Engineer: The site on this STAS domain-containing protein from Micromonospora mixes greasy side chains with small polar residues and scattered charges. How does a 67-residue minibinder cover the greasy parts without burying an unpaired charge?

The target sequence is: MVEFSLTTRQGPVGPVIEVAGDLDMASAPQLRDRLLEVVEAGAGAVVVDLTQVGFVDSSGLGALVLAYKSLREREGWMGLAGVRQPVRKVFSITSVDRVIPLFETVREAEEASPAAVR

The starting binder is: SSEEENLTPEERERYRLRAEEFIEMMAEVLGLPVEETRRIFYKHSPAGSVDQLPLMKALVELFIARQ

Modelled complex:
């Protein structure tokens, strides 16, 4: 089991939140708090890197949707990068992929962000 | 379901506490009063478990519908 961890780094369009481990009842509040921190700090675009996430339950999914709602209320943007199986199937079955855009890589998410230069 | 009939008192209390925390978050996501959200939660998860795909799907679909 990968120990849960969060790392925030600054990318070219805004913060990138790198998540490792399981997103469940024990860890979801940490992700929620970190996402709210970057939103309250004024981030207009956030990429959540899920490359090292192997499991997401209802609490983890709820934290992502709540963060997305908070960003959208501030006219911000959120993208999810590196979603792998079996998590990708969970997002498809639940229709999360219809709410929050999914990308294969962080770079692709950053390129799709409205903050990217056109 | 038979899962409900097999719960110990300790398991039932843990489910209840987790369910209340999830219901509060769900109410915030959906923009609904907690009492109404509790009814929706138990309609989709009668046993009170938060770790079910039908509940996850209901949350997301209701969020989409309310946008």
């Amino acid at each position: 089991m990968v120990e849960f961890s969060l790392t925030t780094r600054q990318g070219p369009v805004g913060p990138v939140i790198e998540v490792a481990g399981d997103l469940d009842m024990a860890s979801a509040p940490q992700l929620r708090d970190r996402l709210l921190e970057v939103v309250e700090a004024g981030a207009g675009a956030v990429v959540v890197d899920l490359t090292q996430v192997g499991f997401v339950d209802s609490s983890g999914l709820g934290a992502l949707v709540l963060a997305y709602k908070s960003l959208r209320e501030r006219e911000g943007w959120m993208g999810l990068a590196g979603v792998r199986q079996p998590v990708r199937k969970v997002f498809s079955i639940t229709s999360v992929d219809r709410v929050i855009p999914l990308f294969e890589t962080v770079r692709e998410a950053e390129e799709a962000s409205p903050a990217a230069v056109r | 379901s038979s899962e409900e009939e097999n719960l110990t008192p300790e398991e039932r209390e843990r489910y209840r506490l987790r369910a209340e925390e999830f219901i509060e978050m769900m109410a915030e996501v959906l923009g609904l009063p907690v009492e109404e959200t509790r009814r929706i939660f138990y309609k989709h998860s009668p046993a009170g478990s938060v770790d079910q795909l039908p509940l996850m799907k209901a949350l997301v679909e209701l969020f989409i519908a309310r946008q």

Analyst: It begins with helix 2 along target S58 to K69, and helix 4 against target L61, T94, V96 and V99. Every structure and binding outcome here is a computer prediction, not a measurement.

Engineer: Would E21→M with D51→N be a gain or a loss for binding?

Analyst: A predicted gain, so this variant becomes the parent sequence. In helix 2, E21 grazes target M25, whereas methionine grazes target P29. Loop residue D51 sits near target D57, and the neutral asparagine makes no lasting contact. Relieving that repulsion may help, as may a greasier position 21, but the effects cannot be separated.

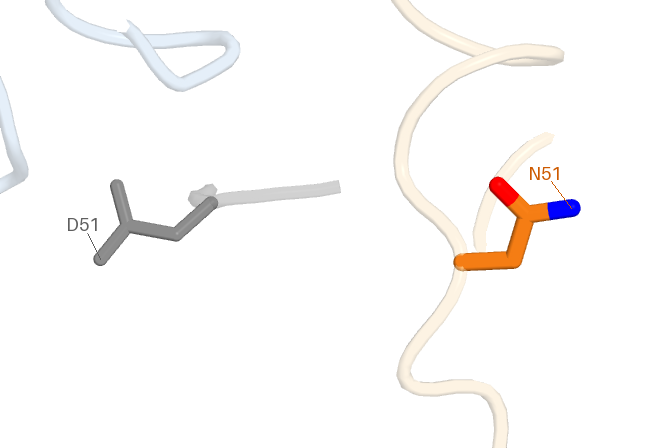
D51→N with the old binder overlaid on the new pose, in the close-up colours of gray for old, orange for new and blue for target residues, though none is near enough to draw here. Dashes in these pictures mark polar contacts in a single prediction; the text counts only contacts that most of the models share.

Engineer: Is the A47→R variant a stronger or weaker binder than the parent sequence?

Analyst: Far weaker in the prediction, with no reliable bound arrangement. This loop alanine has no regular contact with the target, so contacts don't explain the loss.

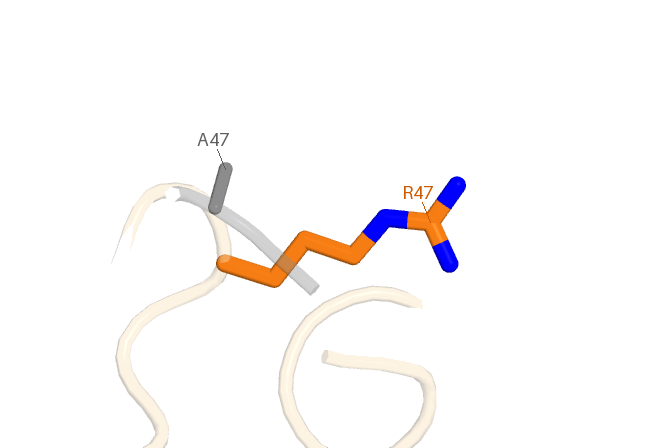
A47→R overlaid on the earlier pose, with no target residue near enough to draw.

Engineer: Does M25→Q make the binder less effective?

Analyst: Yes, much less, with no dependable pose predicted. Binder M25, in helix 2, lies against target G62. Glycine leaves room for a side chain to lie close to the helix, and a polar amide probably suits that sheltered spot poorly.

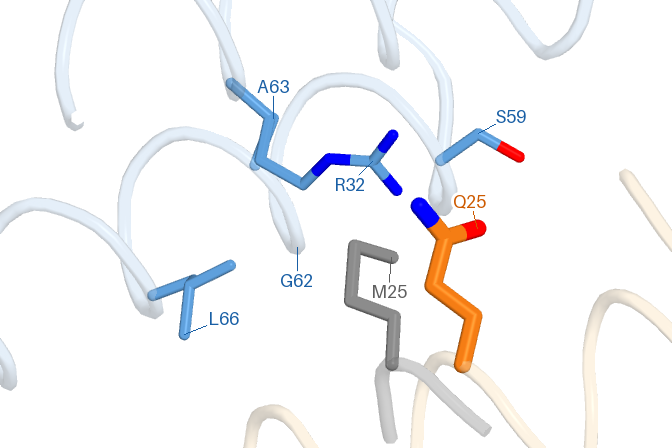
M25→Q with target R32, S59, G62, A63 and L66.

Engineer: Would L59→F hurt the binder's grip?

Analyst: No, it is expected to improve it, and the substitution is kept. In helix 4, leucine skims target G62, while phenylalanine has no persistent target contact. Binder R18 trades target M25 for a salt bridge with target D57, and binder M21 settles against target M25 and P29. Binder F22 leaves target S59, and binder V29 loses a backbone hydrogen bond to target K69. The ring may act indirectly, by repositioning helix 2.

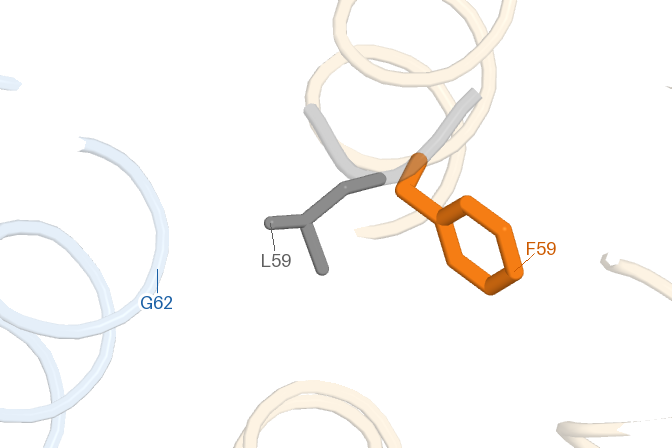
L59→F with target G62.

Engineer: Does M56→E with V60→T loosen the hold on the target?

Analyst: Yes, the modelled hold is greatly reduced, and no pose is trustworthy. In the parent sequence these helix 4 residues both touch target L61 and T94, with M56 also reaching target D57 and S58, and V60 target S95 and V96. Burying polar groups there is probably costly, though either substitution could be responsible.

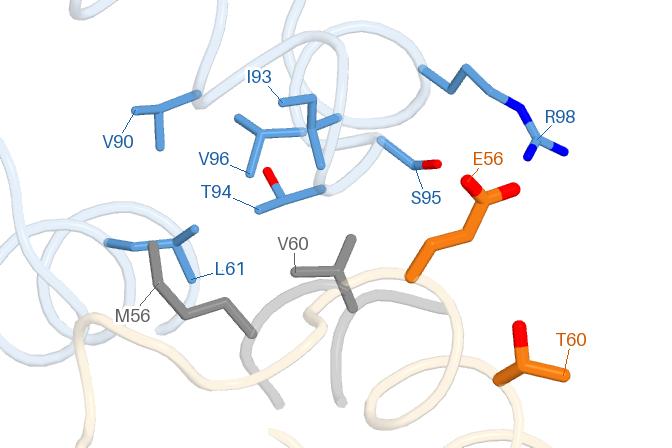
M56→E and V60→T overlaid on the earlier pose, with target L61, V90, I93, T94, S95, V96 and R98.

Engineer: Does the M25→L variant outperform the parent sequence?

Analyst: No, it is predicted to underperform badly. Methionine now spans target S59, G62, A63 and L66, but leucine keeps only G62 and L66. Binder F59 gains contacts while binder M26 and V29 lose some. Since glutamine also fares poorly, the spot seems to need a chain that is both nonpolar and unbranched.

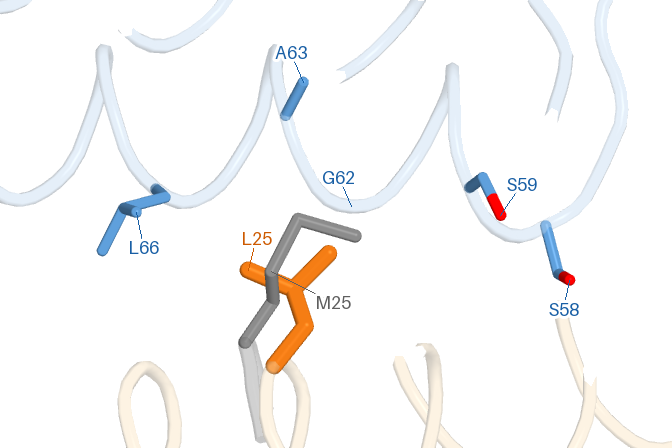
M25→L with target S58, S59, G62, A63 and L66.

Engineer: Is M56→R with Q67→A a gain or a loss?

Analyst: A large computed loss, leaving no credible pose. Binder M56 gives up its seat by target L61 and T94, and alanine cannot make the hydrogen bond from the binder's terminal Q67 to target R72. Both charges at position 56 accompany losses, suggesting a nonpolar preference, but neither is tested alone.

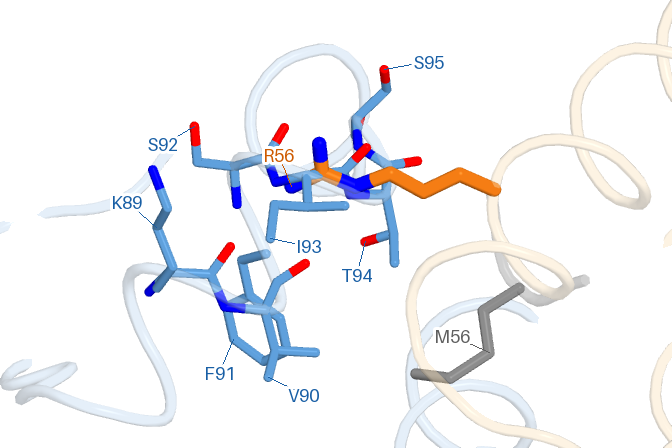
M56→R overlaid on the earlier pose, with target residues K89 through S95.

Engineer: Is M21→Y with E61→F stronger or weaker?

Analyst: Much weaker, by prediction. Tyrosine keeps target P29 but loses target M25, and phenylalanine in helix 4 forfeits the hydrogen bond from binder E61 to target S95. Binder M25, M26 and V29 also shed contacts. The rigid ring at 21 may displace helix 2, but the blame cannot be assigned.

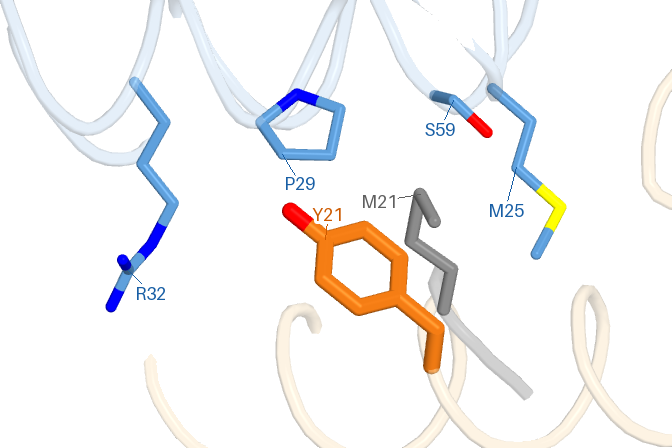
M21→Y with target M25, P29, R32 and S59.

Engineer: Does L55→A make the binder less effective?

Analyst: No, it is modelled as more effective and joins the parent sequence. Neither side chain at this helix 4 position engages the target consistently. Binder R18 closes in on target D57 and binder M26 on target V65, while binder E28, M56 and V60 each give up an interaction. The helices may settle differently, but the contacts offer no clear explanation.

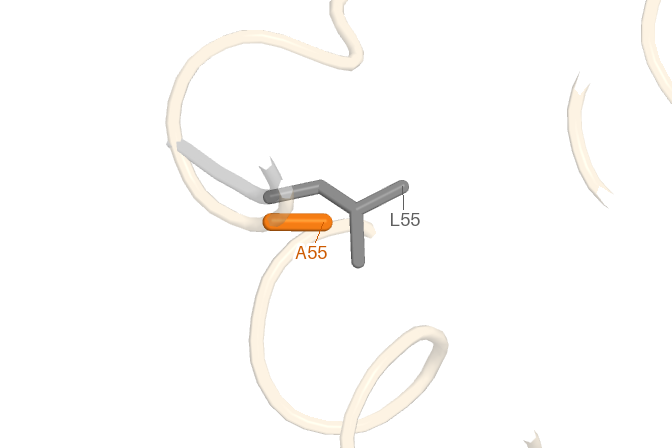
L55→A, with no target residue near enough to draw.

Engineer: Would I64→A hurt the grip?

Analyst: No, predicted binding holds about steady, so the parent sequence stays. Near the end of helix 4, isoleucine rests on target R98 and V99, while alanine only brushes V99. That contact seems dispensable.

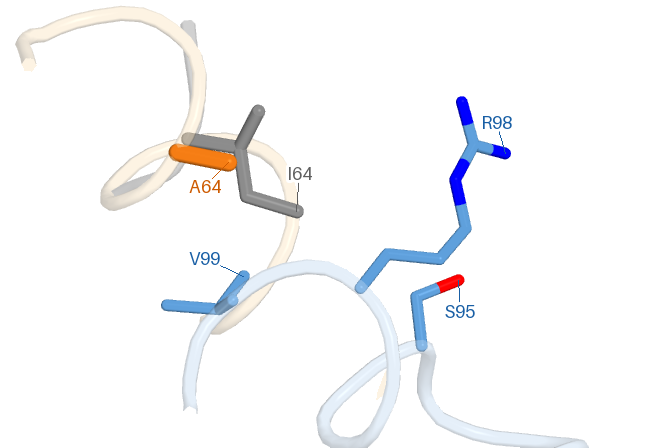
I64→A with target S95, R98 and V99.

Engineer: Does E28→R reduce the hold?

Analyst: No, the computed hold is essentially unaffected, and the substitution is not kept. Both helix 2 side chains lean on target L66, probably through their carbon stems, which would explain why reversing the charge matters little.

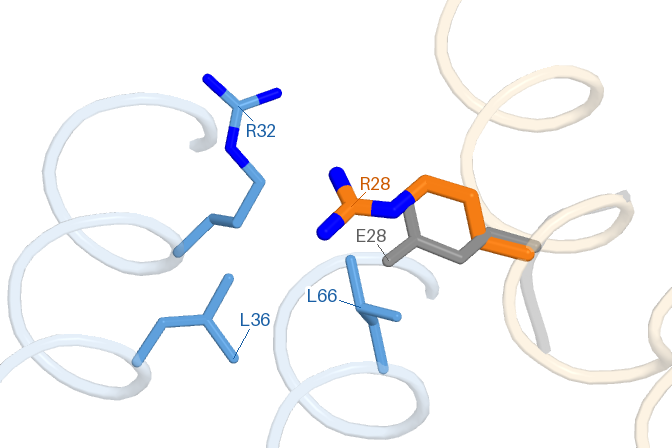
E28→R with target R32, L36 and L66.

Engineer: Does I64→Y outperform the parent sequence?

Analyst: No, they are predicted to perform alike, so isoleucine remains. Tyrosine keeps target R98 and V99, and binder E61 regains its hydrogen bond to target S95. With alanine also tolerated, this looks like a permissive edge.

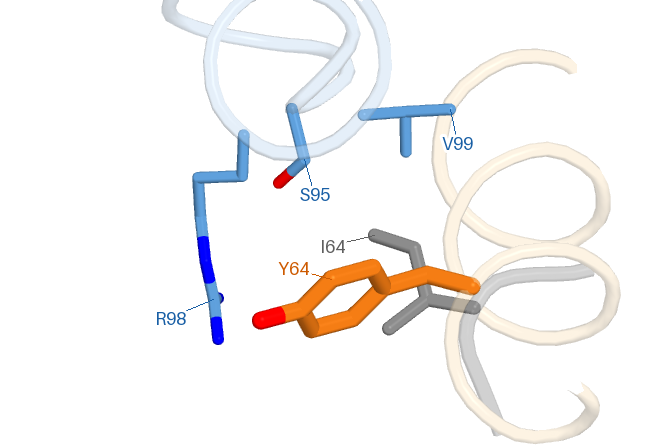
I64→Y with target S95, R98 and V99.

Engineer: Would F22→N be a gain or a loss?

Analyst: Neither, in the prediction, and phenylalanine stays. Its ring, on helix 2, covers target S58 and G62, whereas asparagine touches target S58 and S59 and hydrogen-bonds to S58. Binder R18 also bonds to that serine, while binder M56 and V60 slip off target T94. New polar interactions may offset the lost packing.

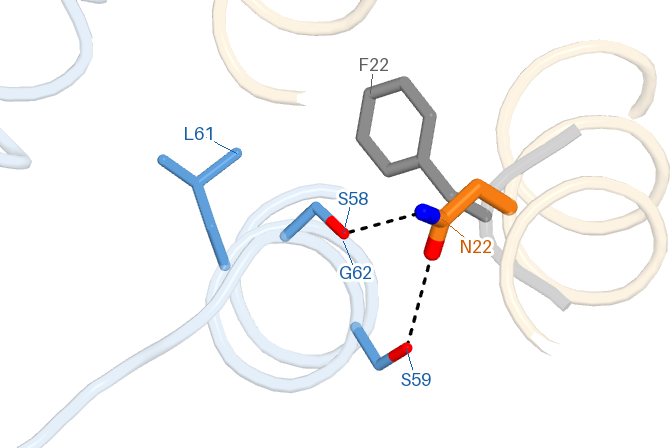
F22→N with target S58, S59, L61 and G62.

Engineer: Is M21→A stronger or weaker?

Analyst: Weaker, as modelled. Methionine reaches target M25 and P29, but alanine only skims target S59. This isolates a contribution from position 21, probably because a long, flexible chain can cover that greasy patch.

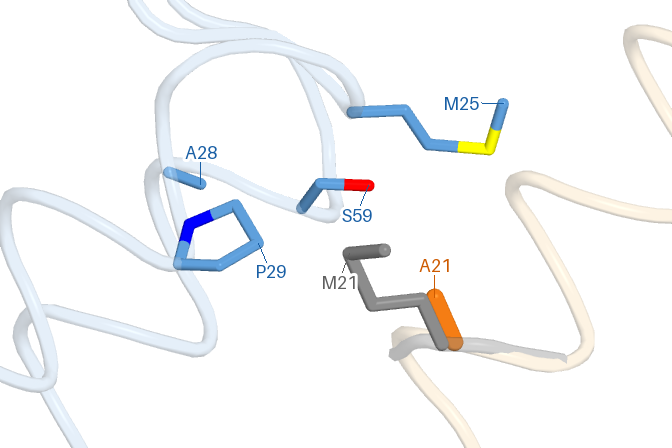
M21→A with target M25, A28, P29 and S59.

Engineer: Does R18→Y with E28→K make the binder less effective?

Analyst: Yes, far less by prediction. In helix 2, tyrosine lies against target M25 and gives up the salt bridge to target D57. Lysine only grazes target L66 and K69. Arginine is tolerated at 28, so I suspect the lost bridge, though this pair cannot establish that.

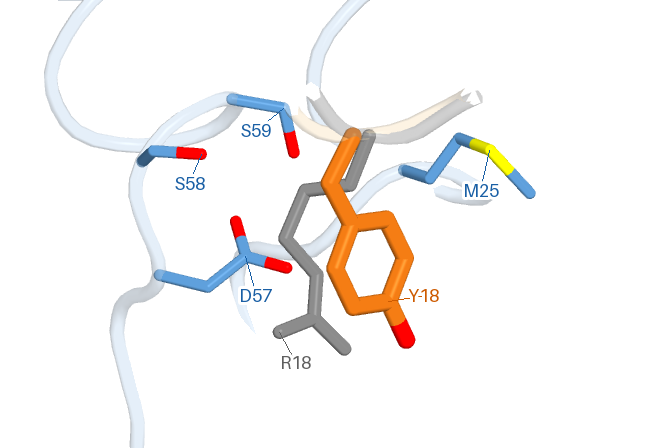
R18→Y with target M25, D57, S58 and S59.

Engineer: Would R18→K hurt the grip?

Analyst: No, binding is expected to stay about level, and arginine is retained. Lysine preserves both the packing and the salt bridge with target D57, suggesting that either long, positive side chain serves.

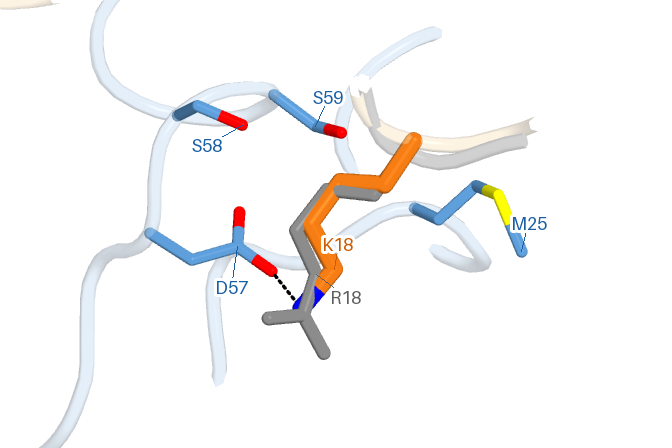
R18→K with target M25, D57, S58 and S59.

Engineer: Does R18→W reduce the hold?

Analyst: Yes, the predicted hold drops sharply. Tryptophan touches target M25 and hydrogen-bonds to target S59, but leaves target D57 without its partner. Alongside the lysine and tyrosine variants, this suggests that aromatic packing cannot replace the charge pair.

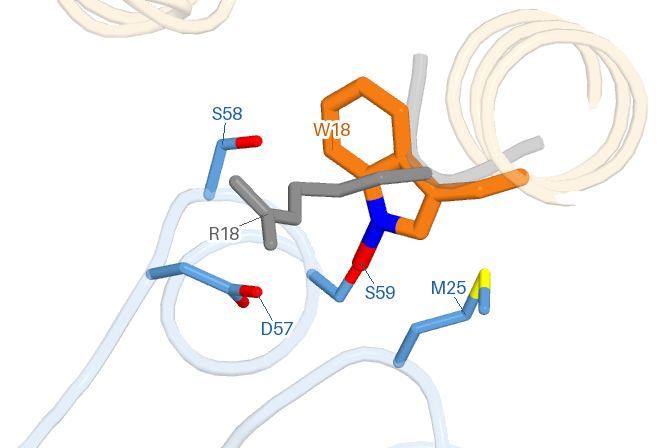
R18→W with target M25, D57, S58 and S59.

Engineer: Does M26→L outperform the parent sequence?

Analyst: No, it underperforms in the prediction. This helix 2 methionine presses against target G62 and V65, which leucine hardly reaches, and binder M25 loses target S59. The shorter, branched chain probably fits less closely.

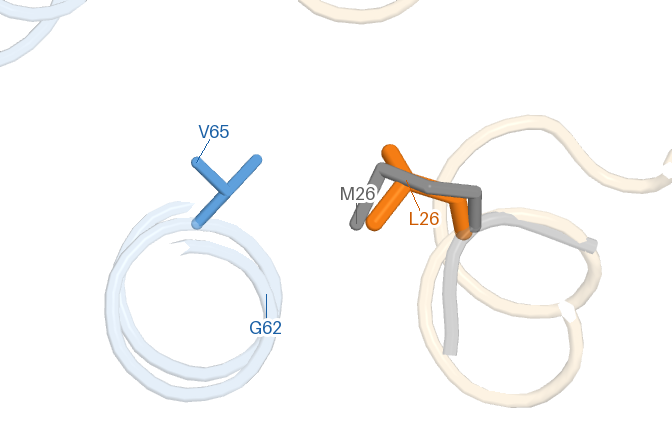
M26→L with target G62 and V65.

Engineer: Which design comes out best, and what does this target want?

Analyst: The best carries E21→M, D51→N, L55→A and L59→F. It is predicted to bind far better than the start, with a confidently modelled interface.

Its sequence is: SSEEENLTPEERERYRLRAEMFIEMMAEVLGLPVEETRRIFYKHSPAGSVNQLPAMKAFVELFIARQ

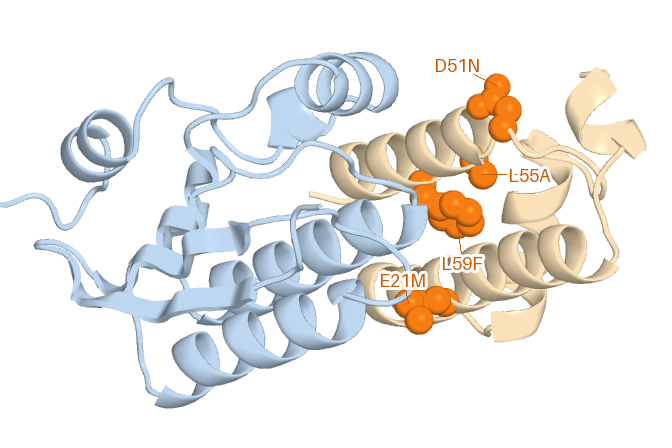
The final complex, with the target pale blue, the binder pale orange and side chains that differ from the start as orange spheres.

Analyst: In helix 2, the predictions favor a long, positive side chain at binder position 18, facing target D57. They favor methionine at binder 21, over target M25 and P29, and at binder 25 and 26, around target G62.

In helix 4, they favor keeping nonpolar M56 and V60 by target L61, T94 and V96, although that evidence comes from paired substitutions. Binder A55 and F59 appear to help indirectly. Binder V29 and F63 also line the interface but are untested, while positions 22, 28 and 64 allow some variety.

The predictions argue against aromatics at binder 18, alanine at 21, glutamine at 25, leucine at 25 or 26, arginine at 47 and, less certainly, a charge at 56.